The target is a BlaI/MecI/CopY family transcriptional regulator from Ekhidna sp.: MDRLTKAEEPIMKIIWDKGDVFVKEIVEDLPDGTPYNTVSSLVRILESKGMVGHKAFGRTHQYFPLVKRGEYRKHMLKNMIVDYFDGSYKGLLSQILEDEEVSQEEVNELKALLNKDS

The starting design is a 75-residue minibinder: QRELNREEASRVKIKLLDRVRRVDNGELDDEGMYASEEEQEEFRLFLDYIDRNGRFSGKIRFMFRMAYRLLSPNQ

Folding the sequences together gives this model.
Amino acid sequence: MDRLTKAEEPIMKIIWDKGDVFVKEIVEDLPDGTPYNTVSSLVRILESKGMVGHKAFGRTHQYFPLVKRGEYRKHMLKNMIVDYFDGSYKGLLSQILEDEEVSQEEVNELKALLNKDS
Amino acid sequence: QRELNREEASRVKIKLLDRVRRVDNGELDDEGMYASEEEQEEFRLFLDYIDRNGRFSGKIRFMFRMAYRLLSPNQ
């Protein structure tokens, strides 16, 4: 599942908030005045990524999320750990332990978190 | 206006990291990953604490900020 671009993110948020939505309704809710044709193109990109589906409504499509907001966010959190912290929560904690002066109390607390997985 | 002291910030840090751990390990489903409104406020206060006190490298601060956004349904 690919990360949403800066242009896609506000559109997808509106679709998650509204559920079933027409492009016209997305345009009305966007704060920056993005034109209809640009929003329509971005929604079709979201569809090609598998993020949204559509229902035919005459000649117009009503769009709905295929991926839940929680599913997307969980995937993005895992991707952050993979990309920045050697693929694991342990790598994240190791970097925190090495990155700053940590008190012995903090070391003990962070080590306790590591042990919860054992 | 409320500011965390050092001990409060440490406890909130551990709460945040534990939730990241549970998401990473698959212990939480999509709904269970979201922090409560009270926890979201604690996490926000923690972000203010680390900024105010110059804690952690930019990489680790970025991780905390992103975790806050992803664990908060309206962020």

The site is mostly helical. Target L77, M80, I81, Y84, F85, Y89, L92, L93, I96, L110 and L113 form a hydrophobic surface, bordered by charged residues such as R73, K74, D99, E106, K116 and D117. The binder covers it with helices 1 and 3 and several loops. All structures and binding changes here are computed predictions, and none is a measurement. Each mutant is made from the baseline, meaning the best design so far, and compared with it. Swap positions always refer to the binder.

The first mutant has L to D at position 17 and D to Y at position 24, both in helix 1. L17 rests against target L93 and I96, with a backbone hydrogen bond to Y89, while D24 touches target I81. Predicted affinity is far lower, and no reliable binding pose emerges. Burying a carboxylate among hydrophobic side chains is a likely cost, though the pair doesn't isolate it.

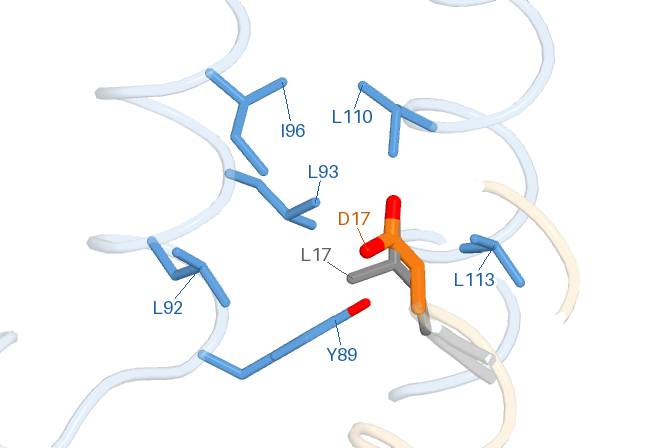
L to D at position 17 near target Y89, L93 and I96, with the old side chain gray, the new one orange and target residues blue. Dashes in these pictures mark polar contacts in a single prediction; some don't hold up in repeat predictions, and the text doesn't count them.

Next come V to W at position 20 and S to Y at position 72. V20, in helix 1, contacts target Y89, and loop residue S72 has a backbone hydrogen bond to target R73. The predicted effect is strongly negative. The binder cannot be placed with confidence, so crowding by either larger ring is only a guess.

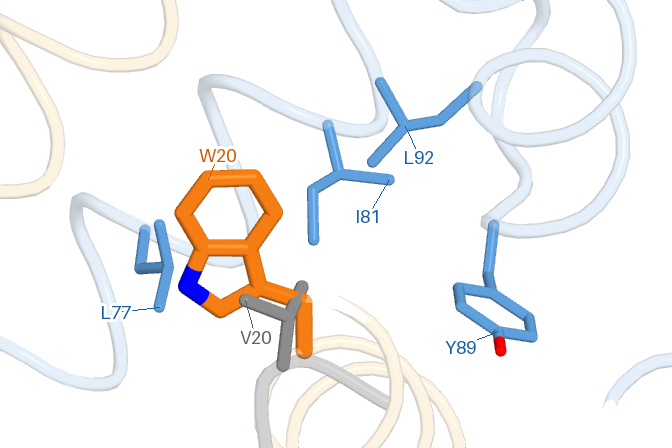
V to W at position 20, with target L77, I81, Y89 and L92.

Another mutant pairs R to Y at position 21 with R to N at position 69. R21, in helix 1, lies against target Y89 and K116 and forms a salt bridge with D117; R69, in helix 3, forms one with target E9. It is predicted to bind more weakly. Y21 keeps the same neighbours and hydrogen-bonds to target K116 and D117, but both salt bridges disappear, as do hydrogen bonds from binder N25 and Y34. Any of these losses might contribute.

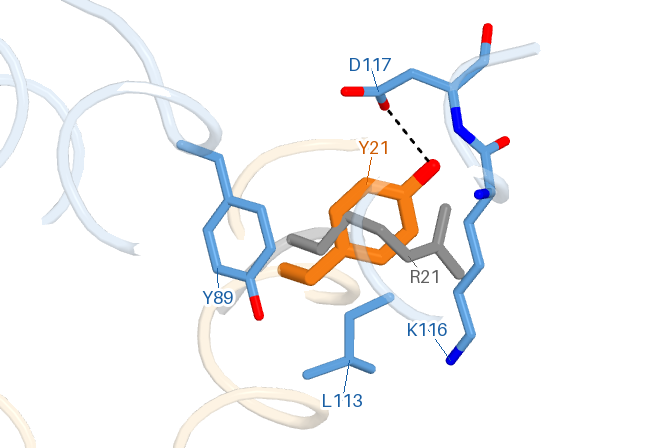
R to Y at position 21, with target Y89, K116 and D117.

D to E at position 18 comes with I to A at position 60. D18, in helix 1, touches target L113 and pairs with K116, while I60, in helix 3, sits against target Q95, I96 and D99. Predicted affinity decreases. Both replacements only graze the target, suggesting that glutamate has the charge but not the fit, and that alanine is too short to fill the space.

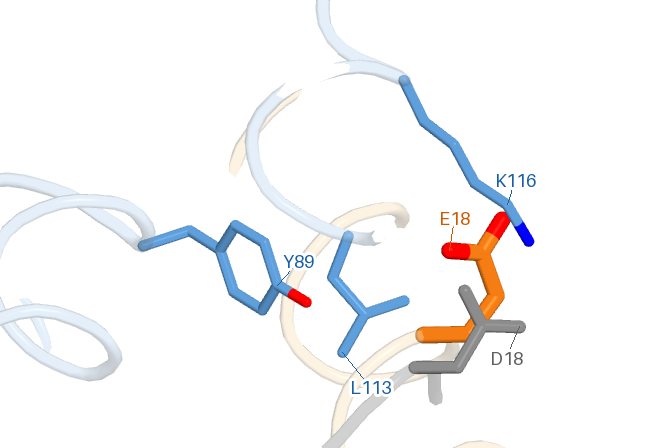
D to E at position 18, with target Y89, L113 and K116.

Now take R to I at position 21, replacing the partner of target D117, and M to S at position 66, where helix 3 meets target M80. The pair is predicted to diminish binding. I21 contacts target Y89 and L113, S66 hardly reaches target M80, and binder I14 and L17 lose some contacts. Looser packing on both helices may be responsible.

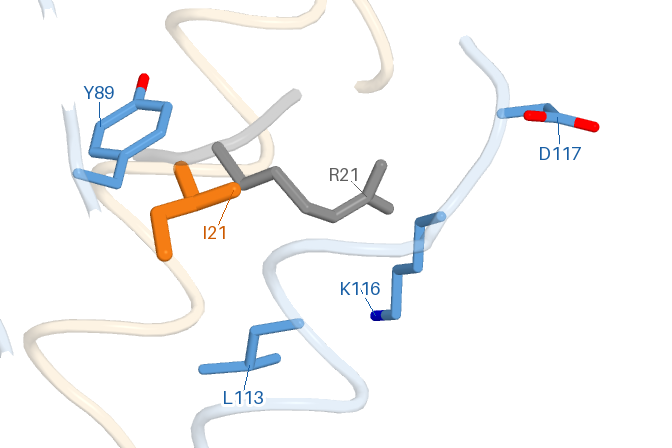
R to I at position 21, with target Y89, L113 and D117.

R to G at position 21 and R to E at position 69 again replace the arginines that bridge to target D117 and E9. Predicted affinity is essentially unchanged, and the baseline stays. G21 only brushes target Y89, while E69 keeps a backbone hydrogen bond to target R73 and binder L70 gains one. These salt bridges therefore seem dispensable here, and their loss alone is a poor explanation for the earlier arginine mutants.

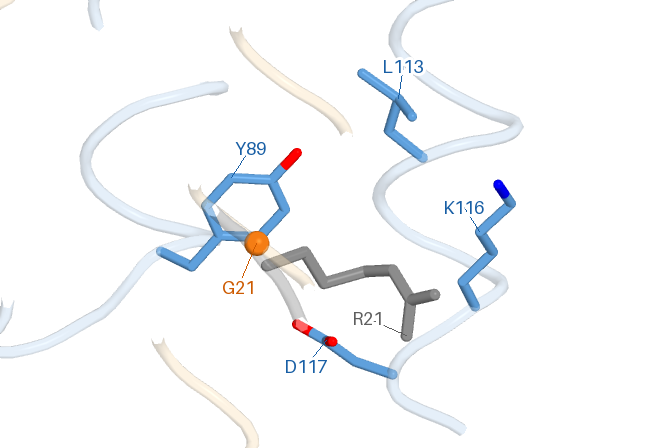
R to G at position 21, with target Y89, K116 and D117.

In helix 1, D to F at position 18 is combined with V to T at position 23. D18 pairs with target K116, and V23 leans on target K74 and L77. Predicted affinity decreases sharply, leaving no trustworthy pose. Plausible costs are a bulky ring replacing a short acid and a hydroxyl entering a nonpolar contact.

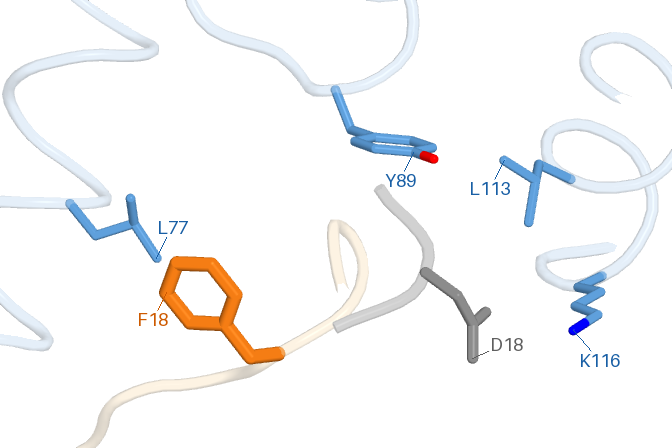
D to F at position 18, laid onto the earlier design's pose, with target Y89, L113 and K116.

The next swaps are Y to H at position 34 and M to L at position 63. Loop residue Y34 hydrogen-bonds to the backbone of target G70 and touches R73; M63, in helix 3, nestles among target M80, F85 and L92. The predicted effect is negative. L63 keeps those neighbours and adds target L77, whereas H34 makes no lasting contact, so the lost tyrosine is the likelier cause.

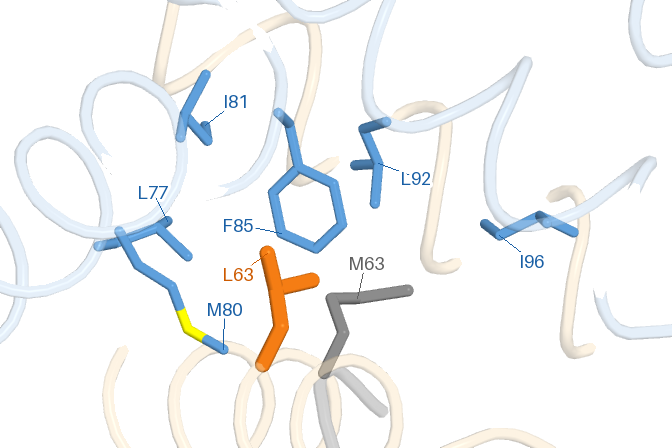
M to L at position 63, with target L77, M80, F85 and L92.

L to F at position 28 accompanies K to L at position 59. Loop residue L28 skims target K74, while K59, in helix 3, lies along target Y84 and F85 and hydrogen-bonds to the Y84 backbone. Predicted affinity is lower. F28 gains a backbone hydrogen bond to target K74. L59 keeps the aromatic contacts but lacks lysine's hydrogen-bonding amine, which may outweigh that gain.

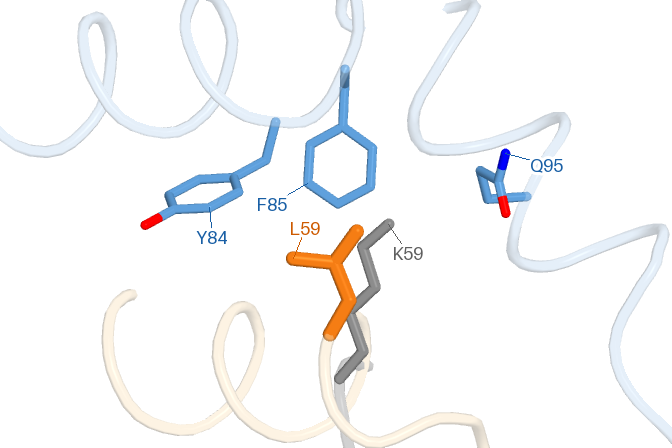
K to L at position 59, with target Y84, F85 and Q95.

M to E at position 66 changes a side chain resting on target M80. This swap is predicted to boost binding, and the mutant becomes the baseline. E66 still touches M80, binder F62 joins it there, and binder L28 gains a backbone hydrogen bond to target K74. Glutamate's methylenes probably preserve packing that serine could not. Later models also pair E66 with target R3, so its charge may help.

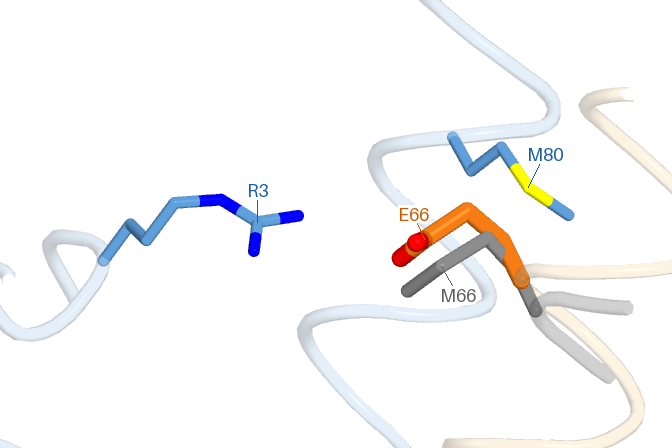
M to E at position 66, with target R3 and M80.

On that baseline come I to H at position 14 and E to L at position 31. I14, in helix 1, fits against target E109, L110 and L113; loop residue E31 has no persistent partner. The mutant is predicted to bind far more weakly. No dependable pose is available, but a polar ring probably suits those leucines poorly.

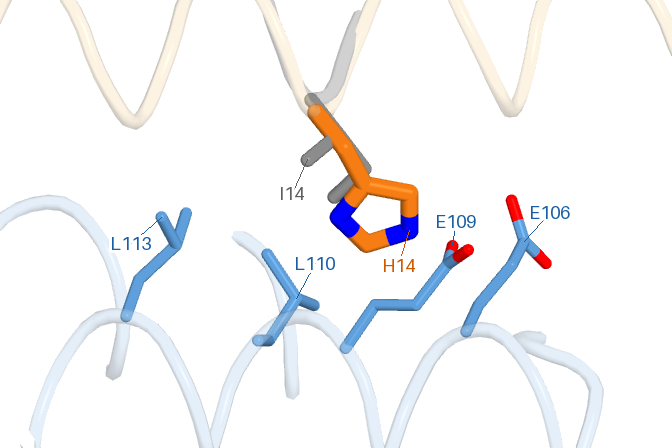
I to H at position 14, laid onto the earlier design's pose, with target E109, L110 and L113.

D to Y at position 24 returns, now with M to I at position 33. In this baseline D24 touches target I81 and Y89 and hydrogen-bonds to the Y89 backbone, while loop residue M33 contacts target G70, R73 and K74. Predicted affinity increases, and both swaps are carried forward. Y24 spreads over target I81, S88 and Y89 and hydrogen-bonds to the G87 backbone; I33 retains target G70 and K74. The ring's broader contact is a plausible reason, though I33 may contribute. This also points to D17 as the first mutant's main problem.

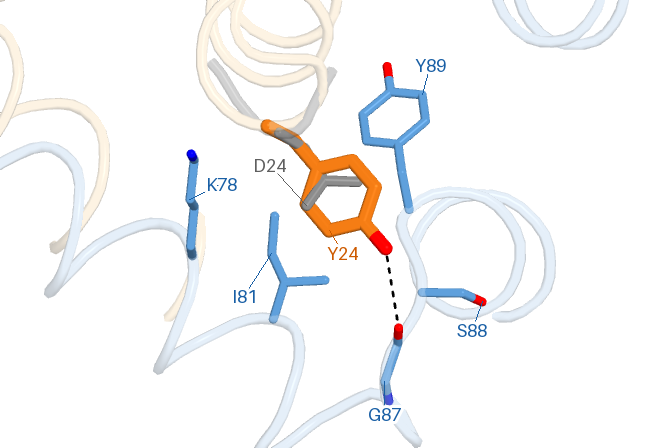
D to Y at position 24, with target I81, G87, S88 and Y89.

Next are L to M at position 17 and L to Y at position 70. L17 sits on target L93 and I96, and L70, in helix 3, on target R73, M76 and L77. The pair is predicted to diminish binding greatly. M17 trades target L93 for packing against Y89, L92 and L110, while Y70 keeps its neighbours and adds a hydrogen bond to target R3. The contacts don't explain so large a drop.

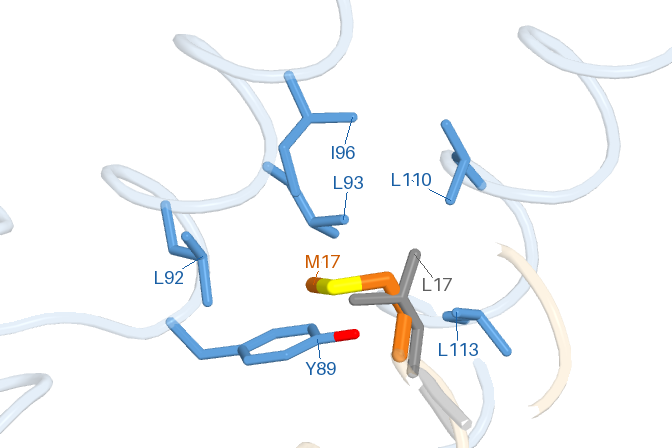
L to M at position 17, with target Y89, L92, L93, I96 and L110.

Y to F at position 24 is paired with E to M at position 66. Y24 hydrogen-bonds to target G87, and E66 touches target M80 and forms a salt bridge with R3. Predicted affinity is lower. Both replacements keep the packing but lose the polar interaction, suggesting that the hydroxyl, the carboxylate or both matter.

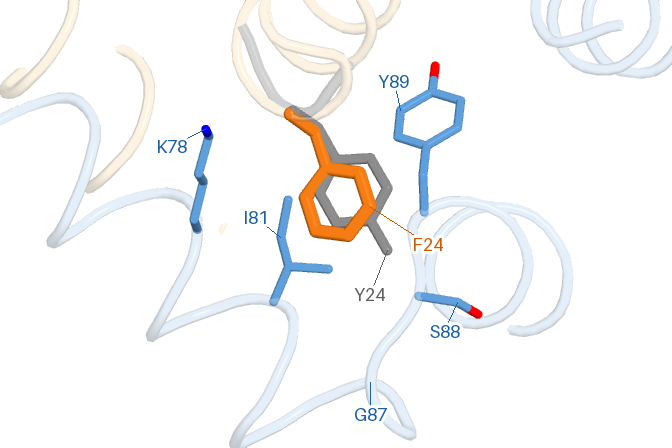
Y to F at position 24, with target K78, I81, G87 and Y89.

I to V at position 60 shortens a side chain touching target Q95 and I96. The predicted effect is about neutral, so the baseline keeps isoleucine. V60 holds both contacts and also meets target D99. Valine apparently retains enough bulk for a surface that alanine scarcely reaches.

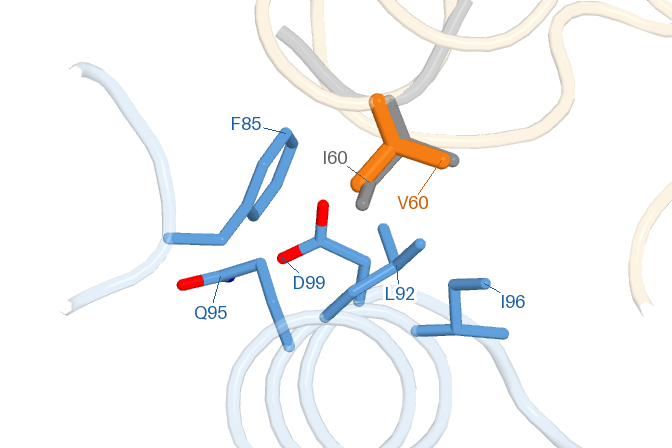
I to V at position 60, with target Q95, I96 and D99.

Back in helix 1, K to R at position 13 comes with Y to R at position 24. Binder K13 forms a salt bridge with target E106, and Y24 covers target I81, S88 and Y89. The mutant is predicted to bind more weakly. R13 keeps its bridge. R24 retains the bond to target G87 and pairs with D117 but leaves I81 and S88, while binder D18 loses its bridge to target K116. The new charge pair seemingly cannot repay those losses.

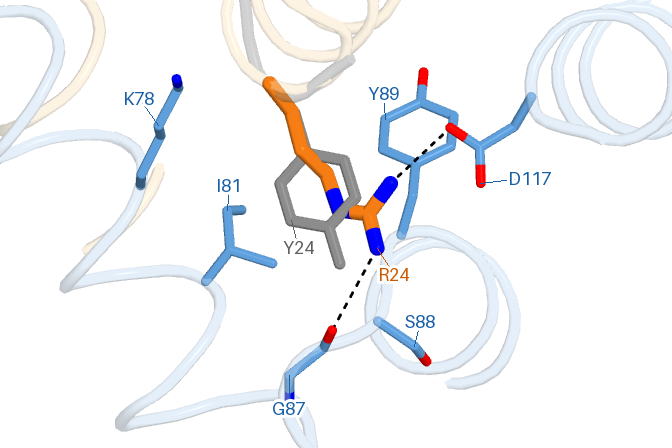
Y to R at position 24, with target I81, G87, Y89 and D117.

K to M at position 13 replaces the same partner of target E106, alongside A to L at position 35, a loop site with no stable target contact. The predicted effect is positive, and both swaps join the baseline. M13 rests against target E106 without a salt bridge, and L35 still has no steady partner. The contacts offer no clear explanation; an effect on the binder's own fold is possible.

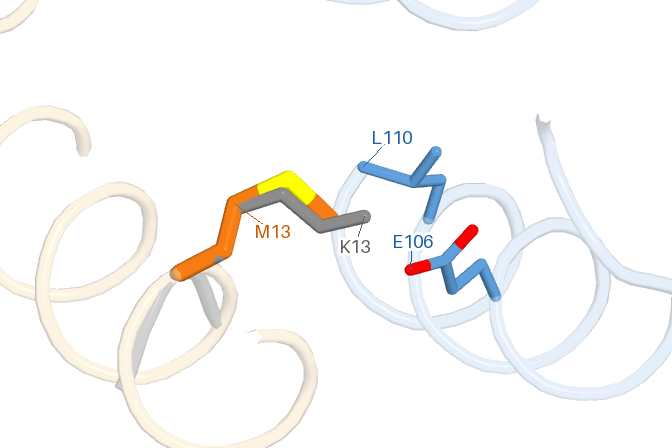
K to M at position 13, with target E106 and L110.

That mutant is the best overall and is predicted to bind far more tightly than the start, with a confidently modelled interface. It carries M13, Y24, I33, L35 and E66: QRELNREEASRVMIKLLDRVRRVYNGELDDEGIYLSEEEQEEFRLFLDYIDRNGRFSGKIRFMFREAYRLLSPNQ

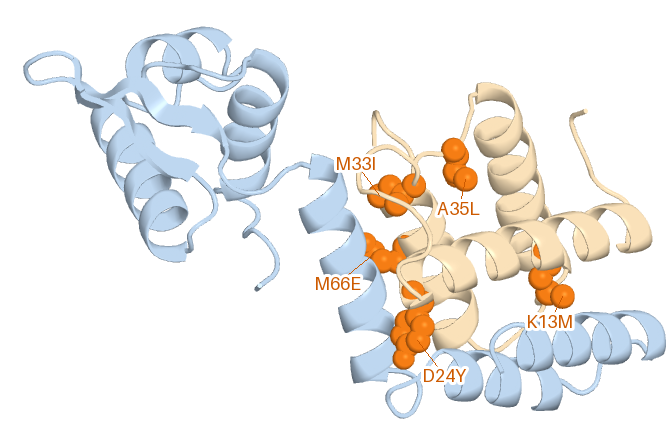
The whole final complex, with the target pale blue, the binder pale orange and side chains that differ from the start as orange spheres.

For this target, the predictions favor an aliphatic core. On helix 1, binder I14, L17, V20 and V23 cover target L77, Y89, L93, I96, L110 and L113. On helix 3, M63 and L70 extend that cover, with isoleucine or valine at position 60 beside target I96.

Around the core, they favor side chains that both pack and make a polar contact: tyrosine at 24 for target G87, glutamate at 66 for R3, aspartate at 18 for K116, tyrosine at 34 for G70 and lysine at 59 for Y84. Salt bridges from binder positions 13, 21 and 69 appear optional, and M13, I33 and L35 are favored only as parts of pairs.

The predictions argue against polar groups at 14, 17 and 23, large rings at 18 and 20, very short side chains at 60 and 66, and combining methionine at 17 with tyrosine at 70. Most of these preferences are inferred from paired swaps, and glutamate at 66 is the only predicted gain isolated on its own.